The target was the HPt (histidine-containing phosphotransfer) domain-containing protein from Pseudodesulfovibrio indicus.

Target sequence: MTDQFNPSAPGEGASGFDADAAREDMGLSDEEFALLAGRAREEIAARLEAVRQGFRESDLPGVALNSHTIKSVAASLGAEGVRRVAERLELCAREGDADRCSRHLPSMEGEAGWLLKVLGRL

Starting nanobody, numbered sequentially along the chain: QVQLQESGGGLVQAGGSLRLSCAASGNTDDTVLMGWYRQAPGKEREFVAAIFRNGSAIYADSVKGRFTISRDNAKNTVYLQMNSLKPEDTAVYYCASGFGLYWGQGTQVTVSS

Co-folded model of the target and the binder:
Amino acid sequence: MTDQFNPSAPGEGASGFDADAAREDMGLSDEEFALLAGRAREEIAARLEAVRQGFRESDLPGVALNSHTIKSVAASLGAEGVRRVAERLELCAREGDADRCSRHLPSMEGEAGWLLKVLGRL
Amino acid sequence: QVQLQESGGGLVQAGGSLRLSCAASGNTDDTVLMGWYRQAPGKEREFVAAIFRNGSAIYADSVKGRFTISRDNAKNTVYLQMNSLKPEDTAVYYCASGFGLYWGQGTQVTVSS
């Protein structure tokens, strides 16, 4: 059983996320995928806000935990762009390098923001 | 990395109930989204149900009202309560993390008429 998503095909957005391909790879109907997309959107949005708050409070463990959650949801969707930036942020937060972490936040905002828009149109 | 171990499968008469369990071990931070798929003989694997860590659940139409997915985050375990079982529910049931990032080995459910 090889259920790994193919790397993102070209499509709308910087990451190349292809919602139709993701739905087919997951084996979901349109209705099932729309429900999943809505729940994933809520989770990513909540975790992204928690990442922002973690930076404001200098809570790098919290940044790492919430970035990991975003990474996991993005990986499930095949949203490789978001997965990569979330992984970078998670790792630098675990290393305790606050300056490097803050430099990754704009990329996370961009990639996650785009994904949230795509998921919101389903 | 997450290891998934299913249990609770078996033989049951139509109308009966079974409860499947999926214990996750390893890096359980990767269990934000857990679920069940099933594969009947000669068919493609199909989605059954999924649950987020916060308890929000999604079900395939074919099982709504009969199956309930739940989780115990303290035990890192996800459950599938299957009621009003039908012969067409006969399949190998697979636990999955992240819709297939990690798979269990599967547990057989056989529903006899």

All structures and binding effects here came from computational prediction, not from experiments.

## Trial 1: positions 32 and 98

Changing the binder's valine 32 to phenylalanine and glycine 98 to methionine was predicted to strengthen binding. In CDR1, Val32 had rested on target Ser72, whereas the ring reached Glu43 and Val73. In CDR3, Gly98 had only grazed target Ser76, while methionine packed against Ser72 and Val73. Added nonpolar coverage probably outweighed binder Phe52 losing target Ala40. Both edits were kept, forming the parent, the best design so far.

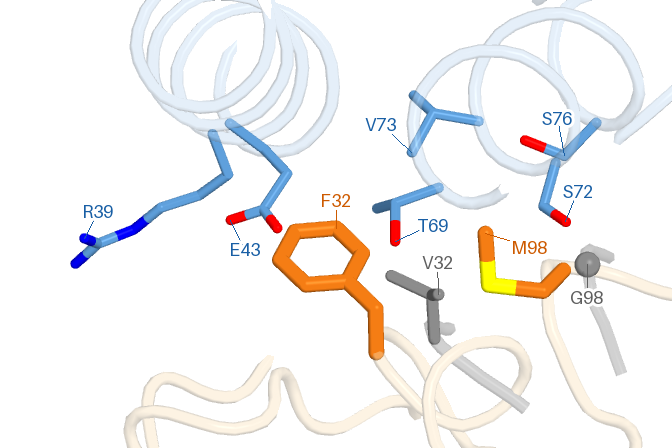
Valine 32 to phenylalanine and glycine 98 to methionine, with old side chains gray, new ones orange and target residues, including Glu43, Ser72 and Val73, blue. Here and below, any dashes link polar atoms that lie close in one sampled model; a bond that most other predictions lack is treated as absent in the text.

## Trial 2: position 32

Phenylalanine 32 to proline was expected to reduce affinity sharply and was rejected. Phe32 had covered target Glu43 and Val73, but the variant could not be placed reliably. Proline has little reach and restricts the backbone, either of which could have unsettled CDR1.

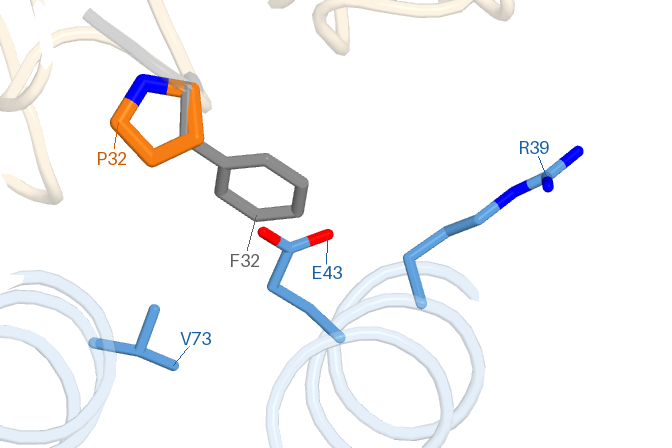
Phenylalanine 32 to proline, overlaid on the parent's pose near target Glu43 and Val73.

## Trial 3: positions 30 and 54

Aspartate 30 to leucine with asparagine 54 to glutamine was predicted to weaken binding greatly, so the parent stayed. Asp30 in CDR1 had hydrogen-bonded to target His68 and Ser72, which leucine's side chain cannot do, while Asn54 in CDR2 had no consistent partner. Losing those bonds was a plausible cause, but no trustworthy pose emerged.

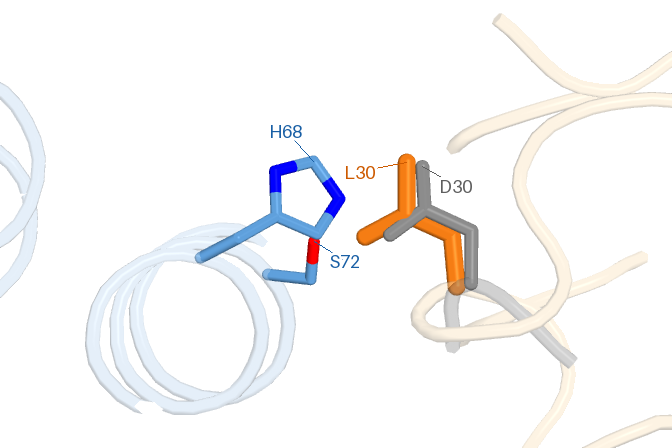
Aspartate 30 to leucine, superposed on the parent's pose beside target His68 and Ser72.

## Trial 4: positions 30, 56 and 99

Together, aspartate 30 to glutamine, serine 56 to arginine and phenylalanine 99 to glycine were expected to reduce affinity severely, and the set was dropped. The edits altered Asp30's bonding group, put a positive charge where Ser56 met target Arg39, and removed a ring from target Met26 and Leu36. With the pose unresolved, no single edit could be blamed.

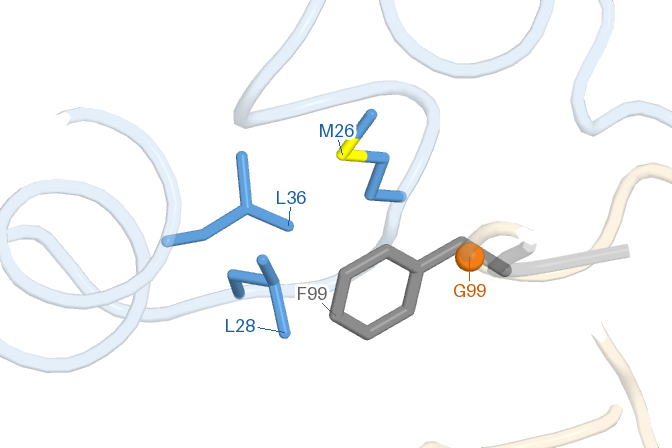
Phenylalanine 99 to glycine, laid onto the parent's pose near target Met26, Leu28 and Leu36.

## Trial 5: position 99

Alone, phenylalanine 99 to glycine was predicted to strengthen binding and was adopted. The ring's packing on target Met26 and Leu36 gave way to faint contact with Ala75 and Ser76, and the nanobody shifted. Binder Asp29 gained a hydrogen bond to target His68 and a salt bridge with Lys71, while binder Phe32 gained target Ser72. The ring may have obstructed a better overall fit.

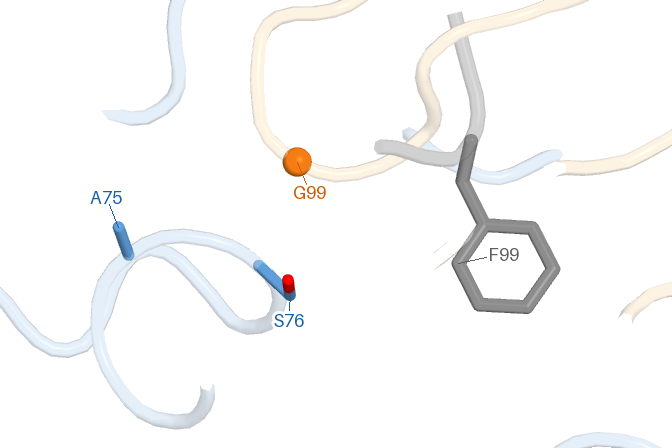
Phenylalanine 99 to glycine near target Ala75 and Ser76, with the old binder laid onto the new pose.

## Trial 6: positions 29 and 99

Aspartate 29 to leucine plus glycine 99 to asparagine was expected to reduce affinity, and neither was retained. Leu29 packed on target His68 but lacked aspartate's hydrogen bond there and its salt bridge with Lys71. Asn99 pressed more closely on target Ser76. The cost could have come from lost polar contacts or renewed bulk at 99.

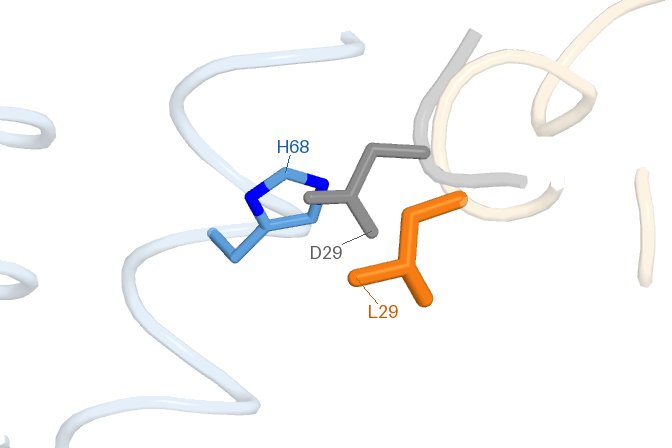
Aspartate 29 to leucine beside target His68, with the old binder superposed on the new pose.

## Trial 7: position 57

Alanine 57 to threonine left predicted binding essentially unchanged and was not taken up. Both residues merely brushed target Arg39, suggesting that the added hydroxyl and methyl groups found little to engage from this CDR2 position.

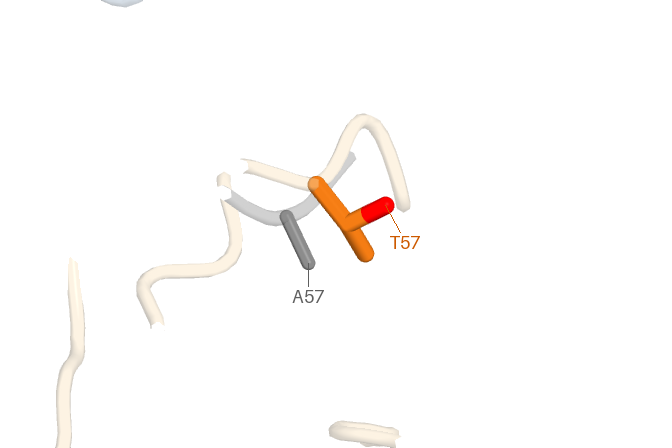
Alanine 57 to threonine, with no target residue close enough to draw.

## Trial 8: position 102

With tyrosine 102 to serine, expected affinity held steady, and the parent remained. Neither residue at this CDR3 position engaged the target consistently. Binder Asp29 lost its bonds to target His68 and Lys71, which suggested that they were dispensable.

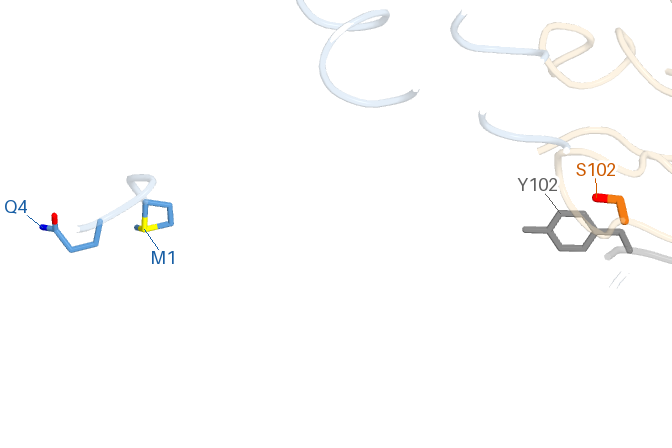
Tyrosine 102 to serine, with target Met1 and Gln4.

## Trial 9: positions 52 and 53

Phenylalanine 52 to aspartate and arginine 53 to serine made little difference to predicted binding and were set aside. In CDR2, Phe52 had covered target Leu36, Arg39 and Ala40, whereas aspartate only skimmed Arg39. Position 53 had no stable contact either way. Binder Asp29 lost its hydrogen bond to target His68, and binder Leu33 left target Ser76. New backbone hydrogen bonds linking binder Asp29 and Phe32 with target Ser72 may have compensated.

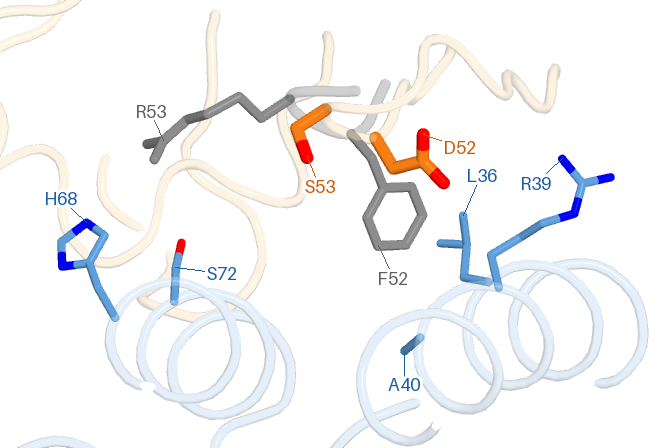
Phenylalanine 52 to aspartate and arginine 53 to serine, with target Leu36, Arg39, Ala40, His68 and Ser72.

## Trial 10: positions 98 and 101

A large reduction in affinity was expected from methionine 98 to glycine with leucine 101 to glutamate, so both were discarded. Met98 had by now settled on target Met26 and Leu28, while glycine scarcely reached Ser76. Leu101 had packed on target Asp25, but glutamate found no lasting contact. Lost hydrophobic packing and repulsion from Asp25 were both plausible causes.

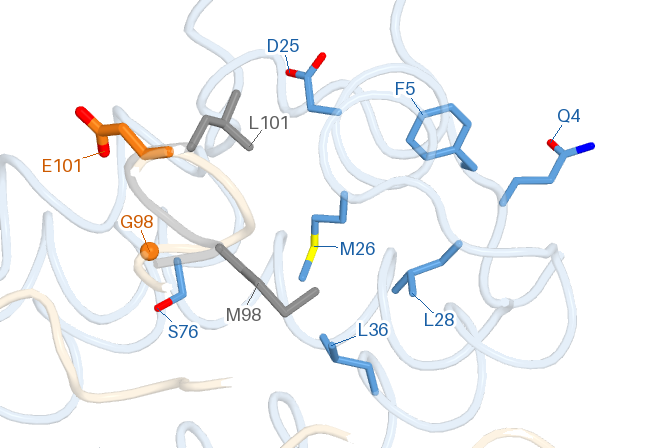
Methionine 98 to glycine and leucine 101 to glutamate, with target Asp25, Met26, Leu28 and Ser76.

## Trial 11: positions 56 and 100

Serine 56 to alanine and glycine 100 to serine were predicted to strengthen binding and entered the parent. Ala56 packed against target Arg39, which serine had only grazed, perhaps because a methyl suits arginine's aliphatic stem. Position 100 still had no steady contact, but neighboring Leu101 gained target Met26. Binder Asp29 again lost its bonds to target His68 and Lys71.

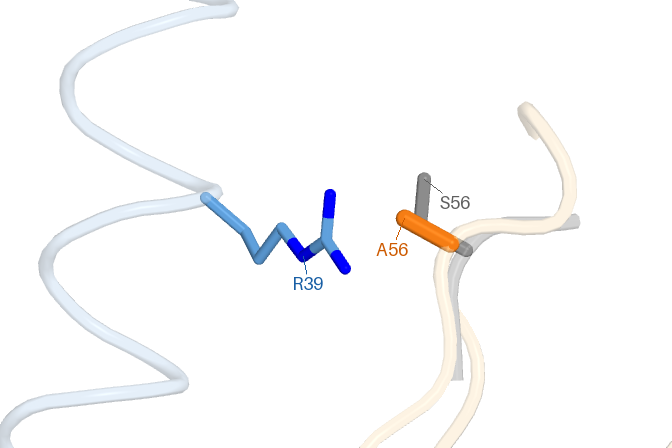
Serine 56 to alanine beside target Arg39.

## Trial 12: positions 28, 32 and 57

Threonine 28 to isoleucine, phenylalanine 32 to tyrosine and alanine 57 to threonine were together expected to enhance affinity and were carried forward. Tyr32 kept the ring's packing on target Ser72 and Val73, gave up Thr69, and both packed on and hydrogen-bonded to Glu43. Binder Asn54 gained target Glu43 and binder Ile58 gained target Arg39, though Met98 left target Met26. Position 28 stayed unengaged and 57 peripheral, making tyrosine the likeliest contributor, although it was never tested alone.

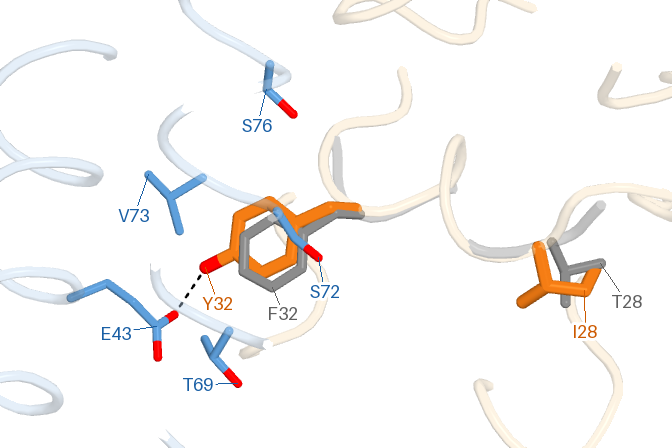
Phenylalanine 32 to tyrosine and threonine 28 to isoleucine, with target Glu43, Thr69, Ser72 and Val73.

## Trial 13: positions 29, 33 and 52

Combining aspartate 29 to glycine, leucine 33 to phenylalanine and phenylalanine 52 to tryptophan was predicted to weaken binding substantially, and the parent stood. Gly29 lost a marginal contact with target His68. Phe33 added target Met26 to Leu36 and Ser76, while Trp52 kept Leu36 and Ala40 but lost Arg39. The Tyr32 hydrogen bond and Asn54 packing on target Glu43 vanished, as did Ile58's contact with target Arg39. Two enlarged side chains may have crowded the interface.

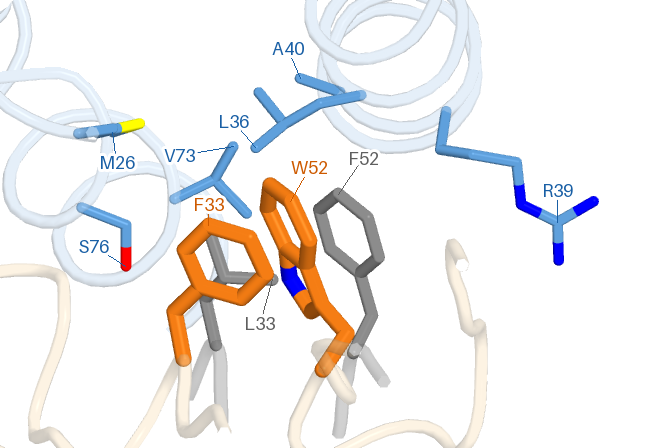
Phenylalanine 52 to tryptophan and leucine 33 to phenylalanine, with target Met26, Leu36, Arg39 and Ala40.

## Trial 14: positions 52 and 101

Expected affinity fell with phenylalanine 52 to isoleucine and leucine 101 to arginine, so neither was kept. Ile52 held target Leu36 and Arg39 but missed Ala40. Arg101 replaced leucine's packing on target Asp25 and Met26 with a glancing touch on Asp25, forming no salt bridge. Binder Asn54 also left target Glu43. These losses apparently outweighed gains elsewhere, including a hydrogen bond from binder Asp29 to target His68.

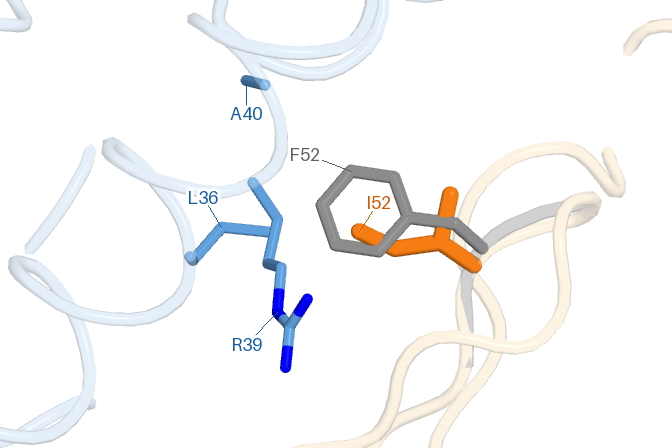
Phenylalanine 52 to isoleucine near target Leu36, Arg39 and Ala40.

## Trial 15: position 56

Alanine 56 to arginine was predicted to leave binding about the same and was not adopted. Arg56 still packed on target Arg39 and formed a salt bridge with Glu42, while binder Thr57 gained a backbone hydrogen bond with Arg39. Repulsion between the two arginines may have offset this, along with binder Asn54 and Leu101 losing target Glu43 and Met26, respectively.

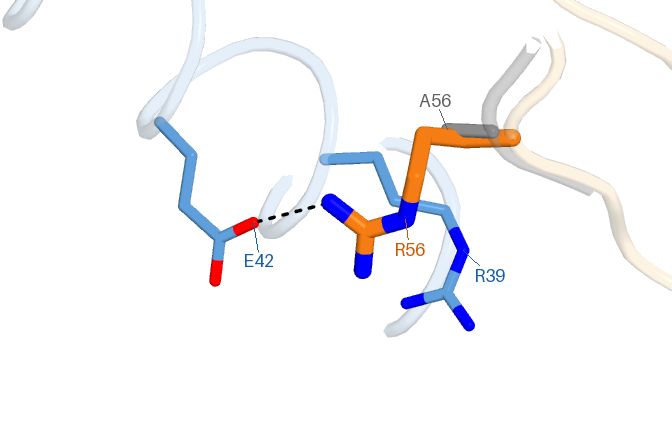
Alanine 56 to arginine with target Arg39 and Glu42.

## Trial 16: positions 32, 57 and 98

Tyrosine 32 to leucine, threonine 57 to glutamine and methionine 98 to asparagine were expected to reduce affinity drastically and were rejected. No dependable pose remained. Leucine could not reproduce Tyr32's hydrogen bond to target Glu43, and polar asparagine probably suited target Leu28 less than methionine had. Thr57's slight contact with target Arg39 seemed less likely to matter.

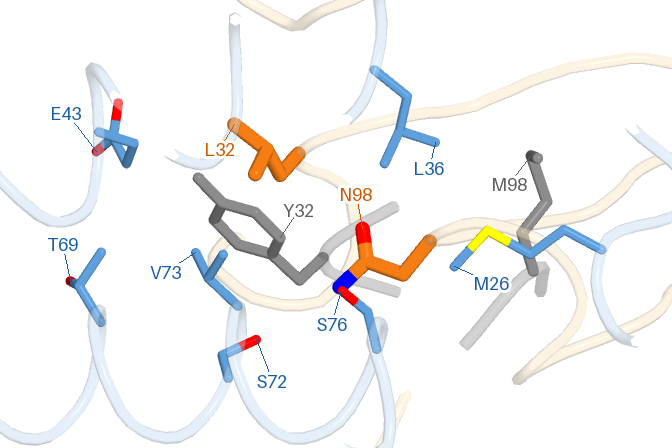
Tyrosine 32 to leucine and methionine 98 to asparagine, overlaid on the parent's pose near target Met26, Glu43, Ser72 and Val73.

## What the predictions favored

The best design came from trial 12, with a confidently modelled interface and far stronger predicted binding than the start. It carried Ile28, Tyr32, Ala56, Thr57, Met98, Gly99 and Ser100.

Final sequence: QVQLQESGGGLVQAGGSLRLSCAASGNIDDTYLMGWYRQAPGKEREFVAAIFRNGATIYADSVKGRFTISRDNAKNTVYLQMNSLKPEDTAVYYCASMGSLYWGQGTQVTVSS

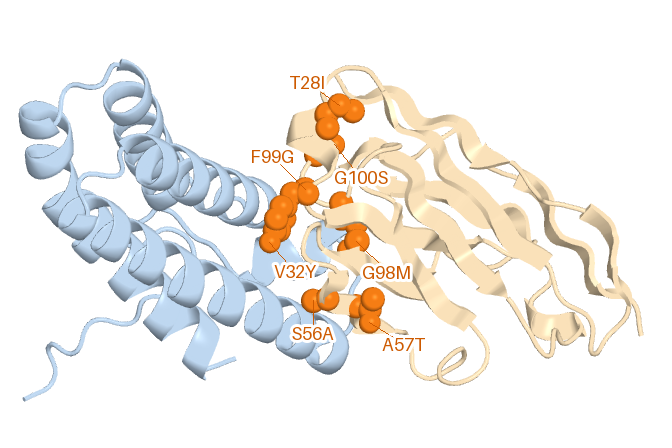
The final complex, with the target pale blue, the binder pale orange and side chains that differ from the start as orange spheres.

The predictions favored nonpolar packing with a few well-placed hydrogen bonds. Around target Asp25, Met26 and Leu28, that meant binder Met98 and Leu101, supported by framework Phe47 and by Tyr37, which hydrogen-bonded to the Met26 backbone. Binder Leu33, Phe52, Ala56 and Ile58 covered the helical face spanning target Leu35 to Ala40. At binder position 32, an aromatic ring suited target Ser72 and Val73, with Tyr32 and Asn54 both hydrogen-bonding to target Glu43. Glycine was preferred to phenylalanine at binder position 99.

Proline at binder position 32 was the clearest thing to avoid. Replacing Asp30, removing Met98, putting a charge at 101, and enlarging 33 and 52 together also accompanied weaker predicted binding, though only alongside other edits. Position 52 tolerated losing its ring in one pairing, and salt bridges to target Lys71 or Glu42 did not reliably raise expected affinity.